# Nanobody variants against the quinol monooxygenase YgiN

Target, bacterial quinol monooxygenase YgiN: MAQTSTAPVVRMAELEIDPAQLDAYTALLTEEIEASVRIEPGVLALNAVAVKGSPNQIRILEVYADQAAYEAHLKTPHFLKYKSGTAAMVRSLRLIETDPVMLCSKPGKGADACSPATR

Starting nanobody: QVQLVETGGGLVQPGGSLRLSCTASGFSVIDNAMNWVRQAPGKGLEWLSSIMGKEGYTSYADSVKGRFTISRDNAKNTLYLQMNSLQPDDTAVYFCARLIIDDWDNFKMYWGQGTQVTVSS

The two are predicted to dock like this:
Amino acid sequence: MAQTSTAPVVRMAELEIDPAQLDAYTALLTEEIEASVRIEPGVLALNAVAVKGSPNQIRILEVYADQAAYEAHLKTPHFLKYKSGTAAMVRSLRLIETDPVMLCSKPGKGADACSPATR
Amino acid sequence: QVQLVETGGGLVQPGGSLRLSCTASGFSVIDNAMNWVRQAPGKGLEWLSSIMGKEGYTSYADSVKGRFTISRDNAKNTLYLQMNSLQPDDTAVYFCARLIIDDWDNFKMYWGQGTQVTVSS
């Protein structure tokens, strides 16, 4: 039986995008993020930014409820569309595994602002 | 043995239509994210359309939305692309592609030999 983690999966994605295709990439990324957060209860946060002065350098902080939520995310139609559509636009990708120290945001209705790091 | 074989390409006049087929073997199209991509002369690969999941969710690039339709026949293990209102800039080699994702940063796209579509008077 494969070992299953119940701790959040938190990763930082670092991407370099072909500058000629940056607008098309951003449209696909924006669609994917919106759908993921709306549809998947296990996707807790997807926050994408561009480095100021280097707009093709994208950083995404990704927070999933657990490993099972992350694996389910990889199989969704909206994620698969994003990966298929952007495959030729991405010059490099580095996915950095992290341990959360503190995860905070201002809530919408009824949500806690902060969650302590798990162990 | 895993194979993807595209057929149905050819020469067509502007405004015409073609239907491409892709027969898969060694895996089931219903269990995979299946795609059409193309490569025009001197250009990189352009993603066109996907079909995925048991429900057959479809998606399209803006450049072909409304003109192209992806579909599949799961019993024949075959993927289709119906192409309407073809124009000269649709001239390309068209590939059927299987996307496999092991992890966010570990994925592979497999494609066949492709089929040539030429749109010219």

All structures and binding changes described here were predicted by computation, and none was measured.

1. The nanobody mutation I101F was predicted to leave binding about the same. In CDR3, I101 had rested against target F79, L80 and K83, whereas the phenylalanine kept only L80. Binder W104 also lost its hydrogen bond to target E62, while binder M109 gained contact with target S84, perhaps offsetting the losses. The starting nanobody remained the running best.

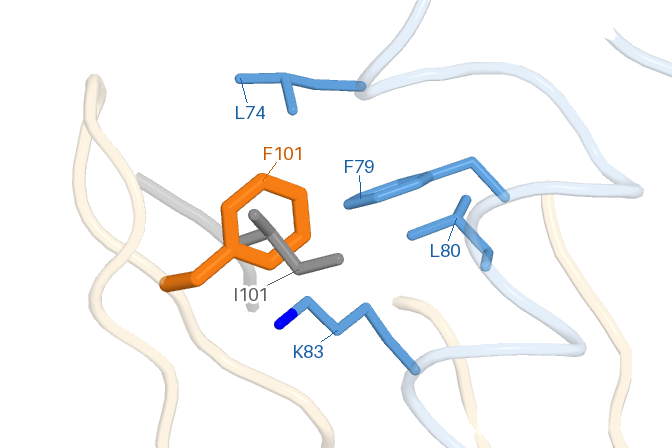
The I101F site is shown with the old side chain in gray, the new one in orange, and target L74, F79, L80 and K83 in blue. In every panel, a dashed line is a polar contact in that particular model; the text goes by what most predictions agree on, which may be fewer bonds.

2. Together, Y57L and D105I were predicted to impair binding. Binder Y57 in CDR2 had lain against target P77, and D105 in CDR3 against target strand residues L93 and L95. The candidate could not be placed reliably on the target, so the cause remained unclear, and both mutations were dropped.

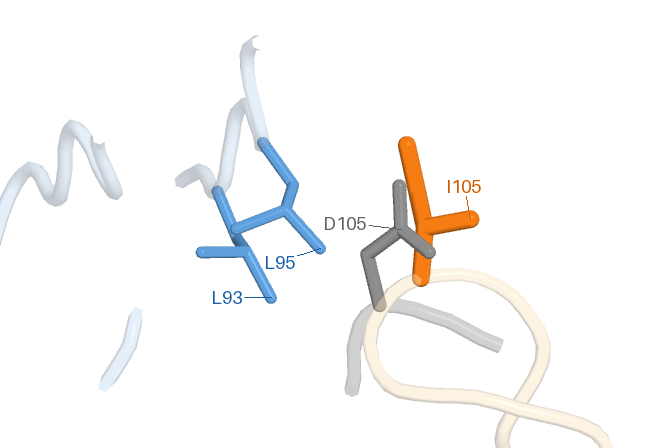
D105I is shown beside target L93 and L95.

3. A candidate carrying A33V and Y57I was predicted to improve binding and became the running best. In CDR1, A33 had only grazed target L80, but valine sat against this helical leucine. I57 kept the contact that tyrosine had made with target P77, while binder L99 loosened from target S84. The extra methyl groups of valine plausibly filled a hydrophobic gap, although the gain could not be assigned to either mutation alone.

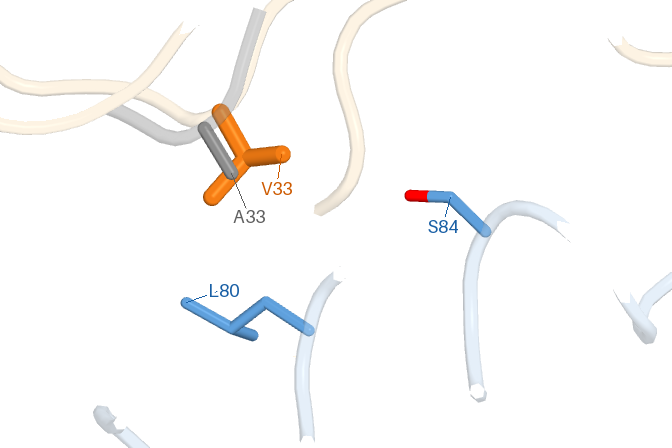
A33V is shown with target L80 and S84.

4. The CDR3 pair L99I and W104L was predicted to impair binding severely and was discarded. Binder L99 had been marginal, but W104 had nestled among target A13, L15, Y70, L74, F79, Y82, L93 and L95, with a hydrogen bond to E62 and backbone hydrogen bonds involving Y70 and K83. Leucine has neither the broad surface nor the NH of an indole, which may have mattered, but no dependable pose emerged to confirm this.

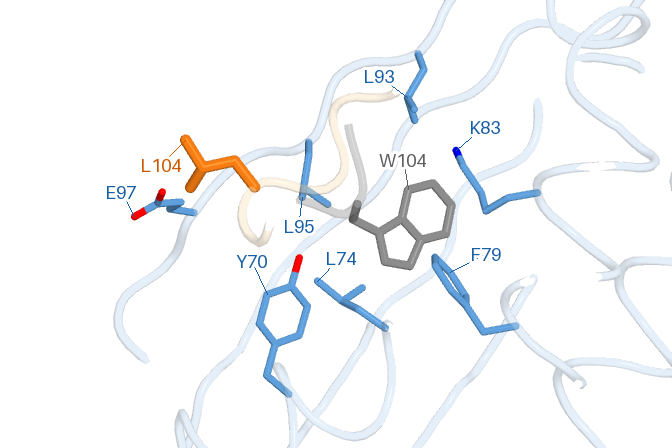
W104L is laid onto the earlier design's pose, among target Y70, L74, F79, K83, L93 and L95.

5. Combining the reversion V33A with M52F and S59T was predicted to impair binding greatly. Alanine gave up the contact with target L80, and binder W104 lost target L74. In CDR2, F52 still met target P77 and L80, and T59 still met target K81. A reopened gap at position 33 was one possible cause, though the larger CDR2 side chains may also have fitted poorly. None of the mutations was kept.

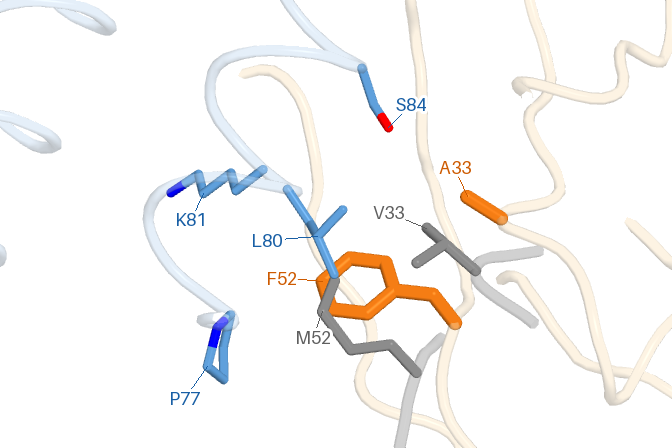
M52F and V33A appear with target P77, L80, K81 and S84.

6. With I57L, S59R and D102N, binding was predicted to be strongly impaired, and the running best stood. Binder I57 had contacted target P77, S59 had contacted target K81, and D102 in CDR3 had only brushed target L74. An arginine near K81 could have brought charge repulsion, but the candidate's placement was too uncertain to establish this.

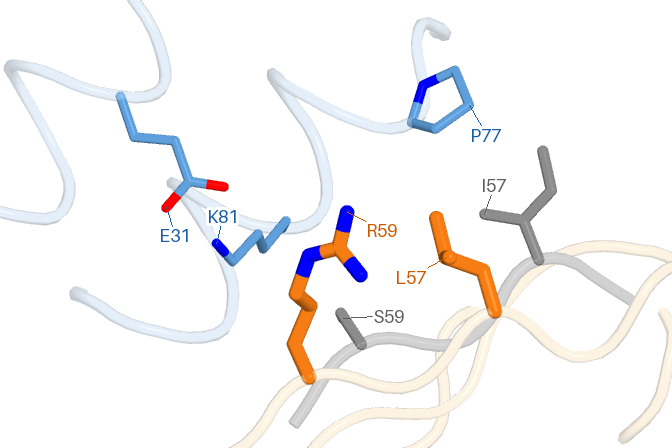
S59R and I57L are drawn with target E31, P77 and K81.

7. V33I with D103R was predicted to impair binding sharply, and neither was retained. In CDR3, D103 had formed a salt bridge with target R11 and a hydrogen bond with target Y70. Reversing its charge may have repelled R11, while isoleucine at binder position 33 may have crowded target L80. Without a trustworthy pose, both explanations remained conjecture.

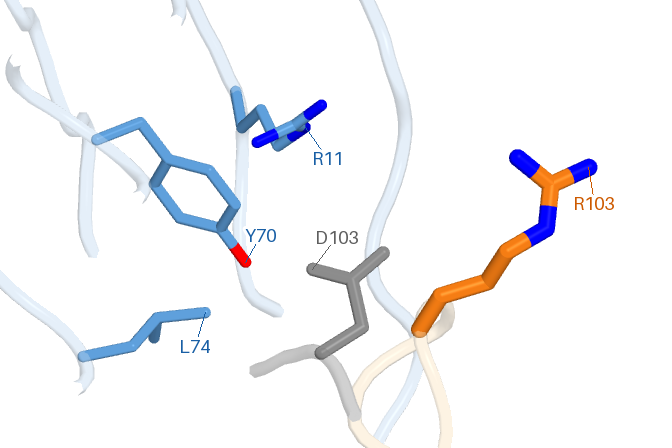
D103R is shown with target R11, Y70 and L74.

8. On its own, M52Y was predicted to impair binding, so methionine stayed. Tyrosine met the same target residues, P77 and L80, and binder L99 even regained contact with target S84. The contacts therefore did not explain the loss, although a flexible methionine may follow this helix surface better than a rigid ring does.

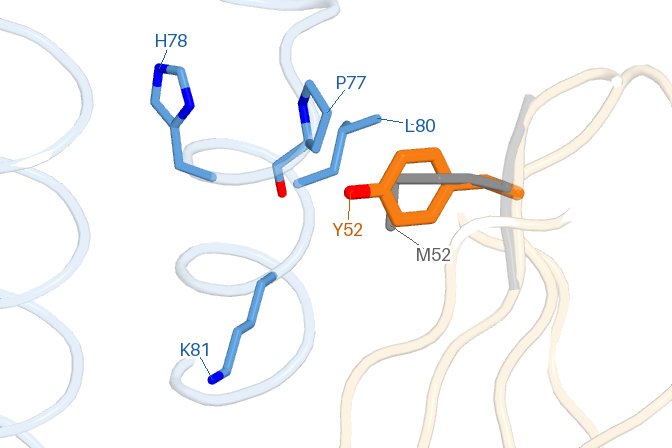
M52Y appears beside target P77, H78, L80 and K81.

9. The conservative mutations I57V, L99I and M109L were together predicted to impair binding substantially and were set aside. V57 still touched target P77, and I99 settled against target S84, which leucine had only skimmed. At CDR3 position 109, a faint contact with target S84 gave way to a faint one with A87. These modest changes offered no clear account of so large an effect.

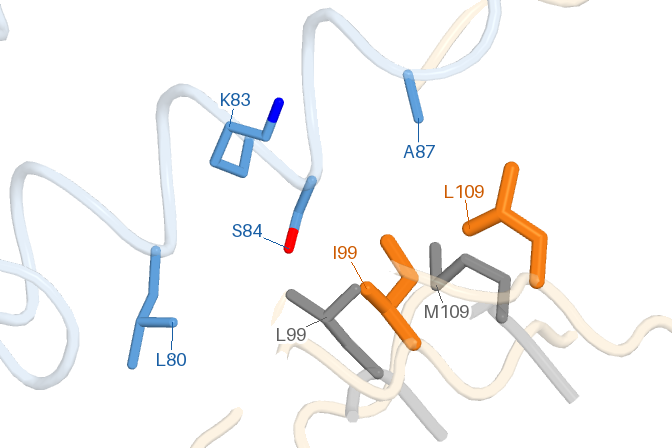
L99I and M109L are shown with target L80, K83, S84 and A87.

10. For D103N with D105S, little change in binding was predicted, and the running best was retained. N103 lost the salt bridge to target R11 and the hydrogen bond to Y70. S105 traded the aspartate's contacts with target L93 and L95 for glancing ones, and binder W104 lost target A13, L15 and L74. That these losses were tolerated suggested that this arrangement of CDR3 was not essential.

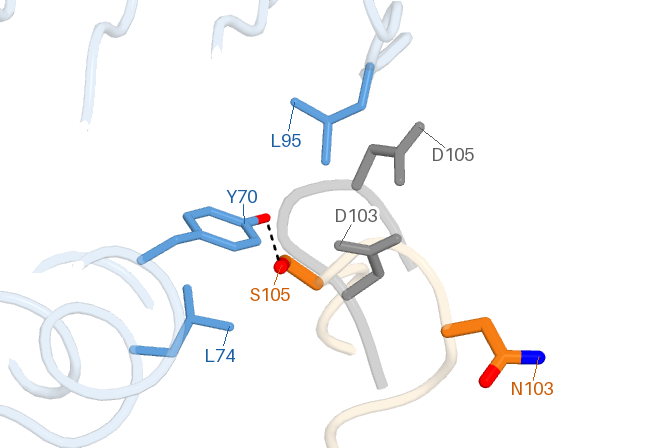
D105S and D103N are shown near target Y70, L74 and L95, with the old binder laid onto the new pose.

11. Pairing S28T with M52F was predicted to impair binding, and the pair was dropped. CDR1 position 28 had no lasting target contact with either side chain. F52 retained target P77 and L80, but binder W104 lost target L95 and its hydrogen bond to E62, while binder L99 gained target S84. Given the result for M52Y, the aromatic ring at position 52 was the likelier cause.

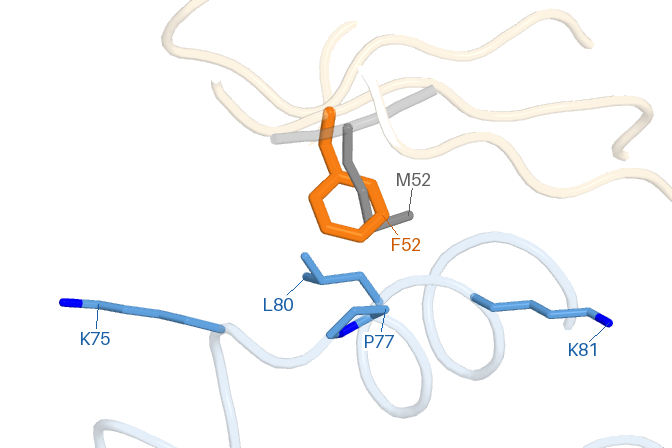
M52F is drawn with target K75, P77, L80 and K81.

12. A candidate with M52S, I101Q and K108Y was predicted to bind about as well as the running best and did not replace it. S52 let go of target P77 and L80, Q101 left target F79, L80 and K83 to graze L74, and CDR3 position 108 stayed unengaged. The pose shifted, and binder D105 replaced D103 as the hydrogen-bond partner of target Y70. New contacts from binder L45 to target A88 and from binder L99 to target K83 may have helped balance the losses.

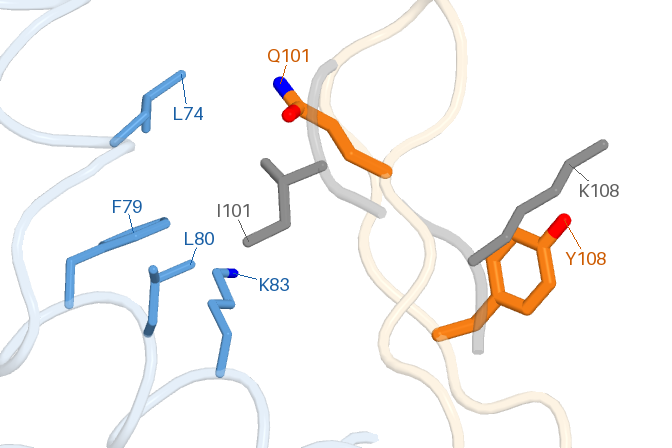
I101Q and K108Y appear with target L74, F79, L80 and K83.

13. The single mutation I101L was predicted to improve binding, and it joined A33V and Y57I in the running best. Leucine withdrew from target F79, L80 and K83 and only brushed L74. As the pose shifted, binder F107 gained target F79, D105 took over the hydrogen bond to target Y70 from D103, and W104 was left without a stable contact. The benefit probably came from how CDR3 resettled. Phenylalanine had not helped here, so side-chain shape seemed to matter more than hydrophobicity alone.

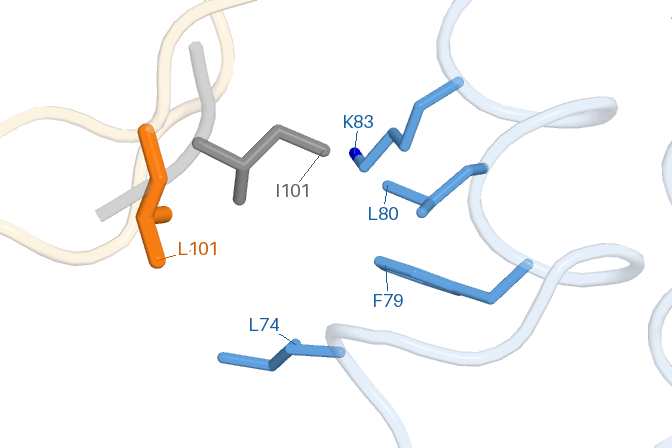
I101L is shown with target L74, F79, L80 and K83.

14. N35V alone was predicted to impair binding severely and was rejected. In CDR1, N35 had made a hydrogen bond to target S84, which a valine side chain cannot do. Binder S50 bonded to S84 instead, but the pose moved, separating binder V33 from target L80 and binder M52 from target P77, and breaking the bond from binder D105 to target Y70. The asparagine thus appeared to hold the wider interface in register.

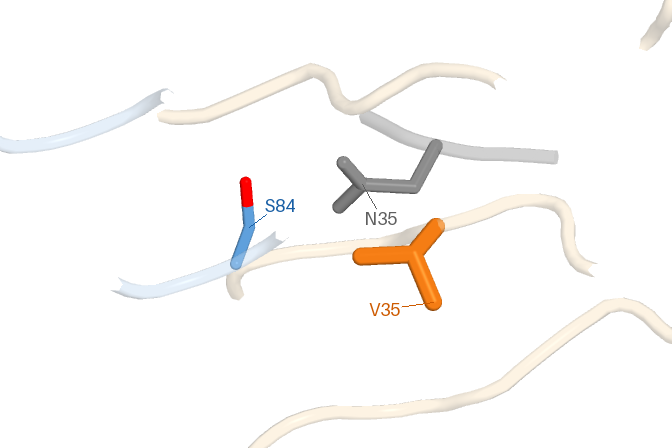
N35V is shown beside target S84.

15. Introducing I57E and L99Q was predicted to impair binding greatly, leaving the running best unchanged. Binder I57 had covered target P77, while L99 had lightly touched target L80, K83 and S84. Polar replacements may have been costly to bury beside the proline and leucine, but no reliable complex was obtained to show this.

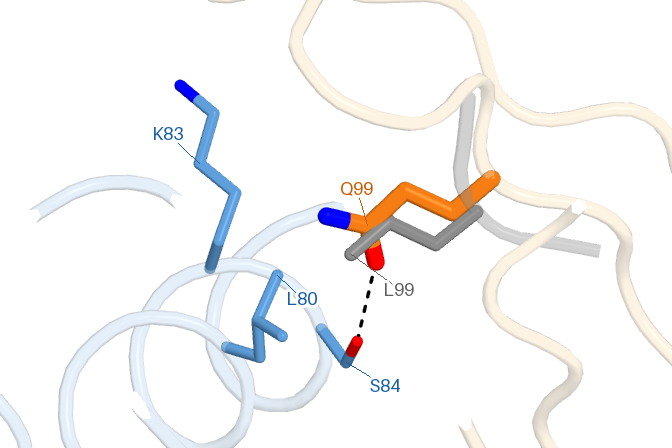
L99Q appears with target L80, K83 and S84.

16. The combination of S59Y, W104E and N106Y was predicted to improve binding, and all three entered the running best. Y59 kept the serine's contact with target K81 and also reached P77. In CDR3, N106 had scarcely met target L93 and L95, whereas Y106 lay against both and hydrogen-bonded to the L95 backbone. E104 only grazed target L95, but the tryptophan it replaced had already disengaged. The added aromatic surfaces were a plausible source of the gain, though neither was tested alone.

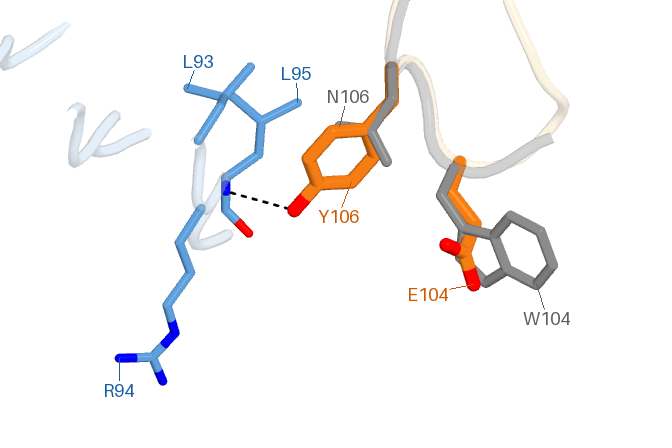
N106Y and W104E are drawn with target L93, R94 and L95.

17. Y59T, E104W and K108Y were jointly predicted to impair binding and were not carried forward. T59 held target K81 but no longer reached P77. The restored W104 merely skimmed target L95, as glutamate had, and binder position 108 again made no lasting contact. Losing the tyrosine's reach along the target helix was the simplest interpretation.

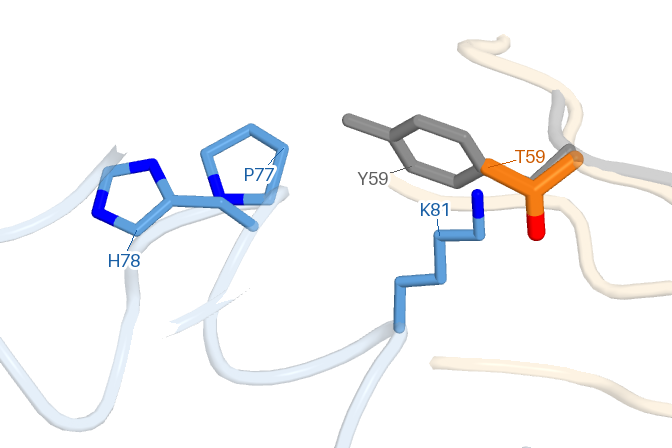
Y59T is shown with target P77, H78 and K81.

18. A candidate bearing I57R, D105I and F107Y was predicted to impair binding strongly and was discarded. R57 still met target P77, but I105 lost the hydrogen bond and close contact with target Y70. Y107 kept target F79, L80 and K83 and added contact with L74, including a hydrogen bond to its backbone. Any benefit may have been outweighed by the loss at Y70 or by a positive charge near the target's lysine-bearing helix.

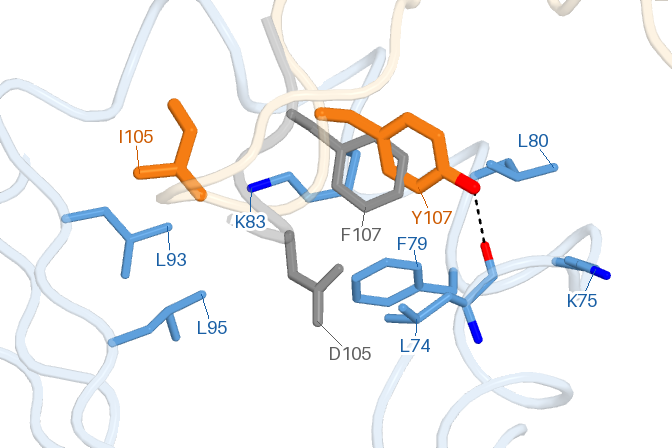
F107Y and D105I appear with target L74, F79, L80, K83, L93 and L95.

The best design overall was candidate 16, which carried A33V, Y57I, S59Y, I101L, W104E and N106Y and was predicted to bind far better than the starting nanobody.

Final nanobody: QVQLVETGGGLVQPGGSLRLSCTASGFSVIDNVMNWVRQAPGKGLEWLSSIMGKEGITYYADSVKGRFTISRDNAKNTLYLQMNSLQPDDTAVYFCARLILDDEDYFKMYWGQGTQVTVSS

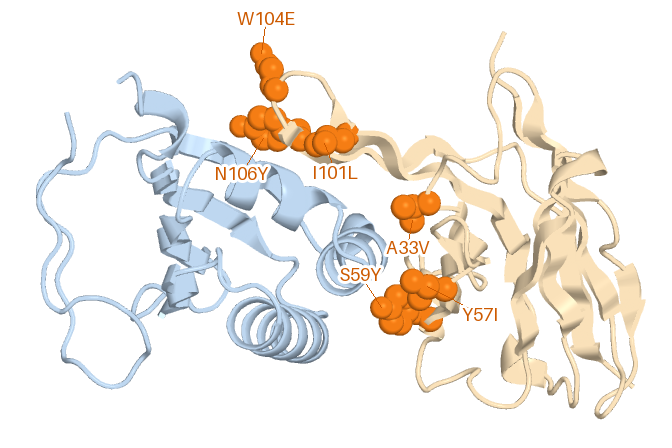
The whole final complex is shown with the target in pale blue, the binder in pale orange, and the side chains that differ from the start as orange spheres.

The predictions favored a binder that covered the target's helical surface from P77 to A87 with closely fitted, mostly nonpolar side chains. Binder V33 and the flexible M52 met target L80, while M52, I57 and the aromatic Y59 surrounded target P77. Framework W47 lay over target K81, S84 and G85, binder F107 over target F79, L80 and K83, and binder M109 over target S84 and A87. Leucine was preferred at binder position 101, apparently for its effect on the loop.

The favored polar contacts ran from binder N35 to target S84, which had the clearest support, and from binder D105 to target Y70. Tyrosine at binder position 106 suited the target strand at L93 and L95 by offering both a ring and a hydrogen bond, while position 104 needed no tryptophan in the final pose. The predictions argued against losing the polar side chain at binder position 35 or placing a ring at 52. Less certainly, because these changes came only in combinations, they also disfavored charges at 57, threonine or arginine at 59, replacement of L99, arginine at 103 and isoleucine at 105.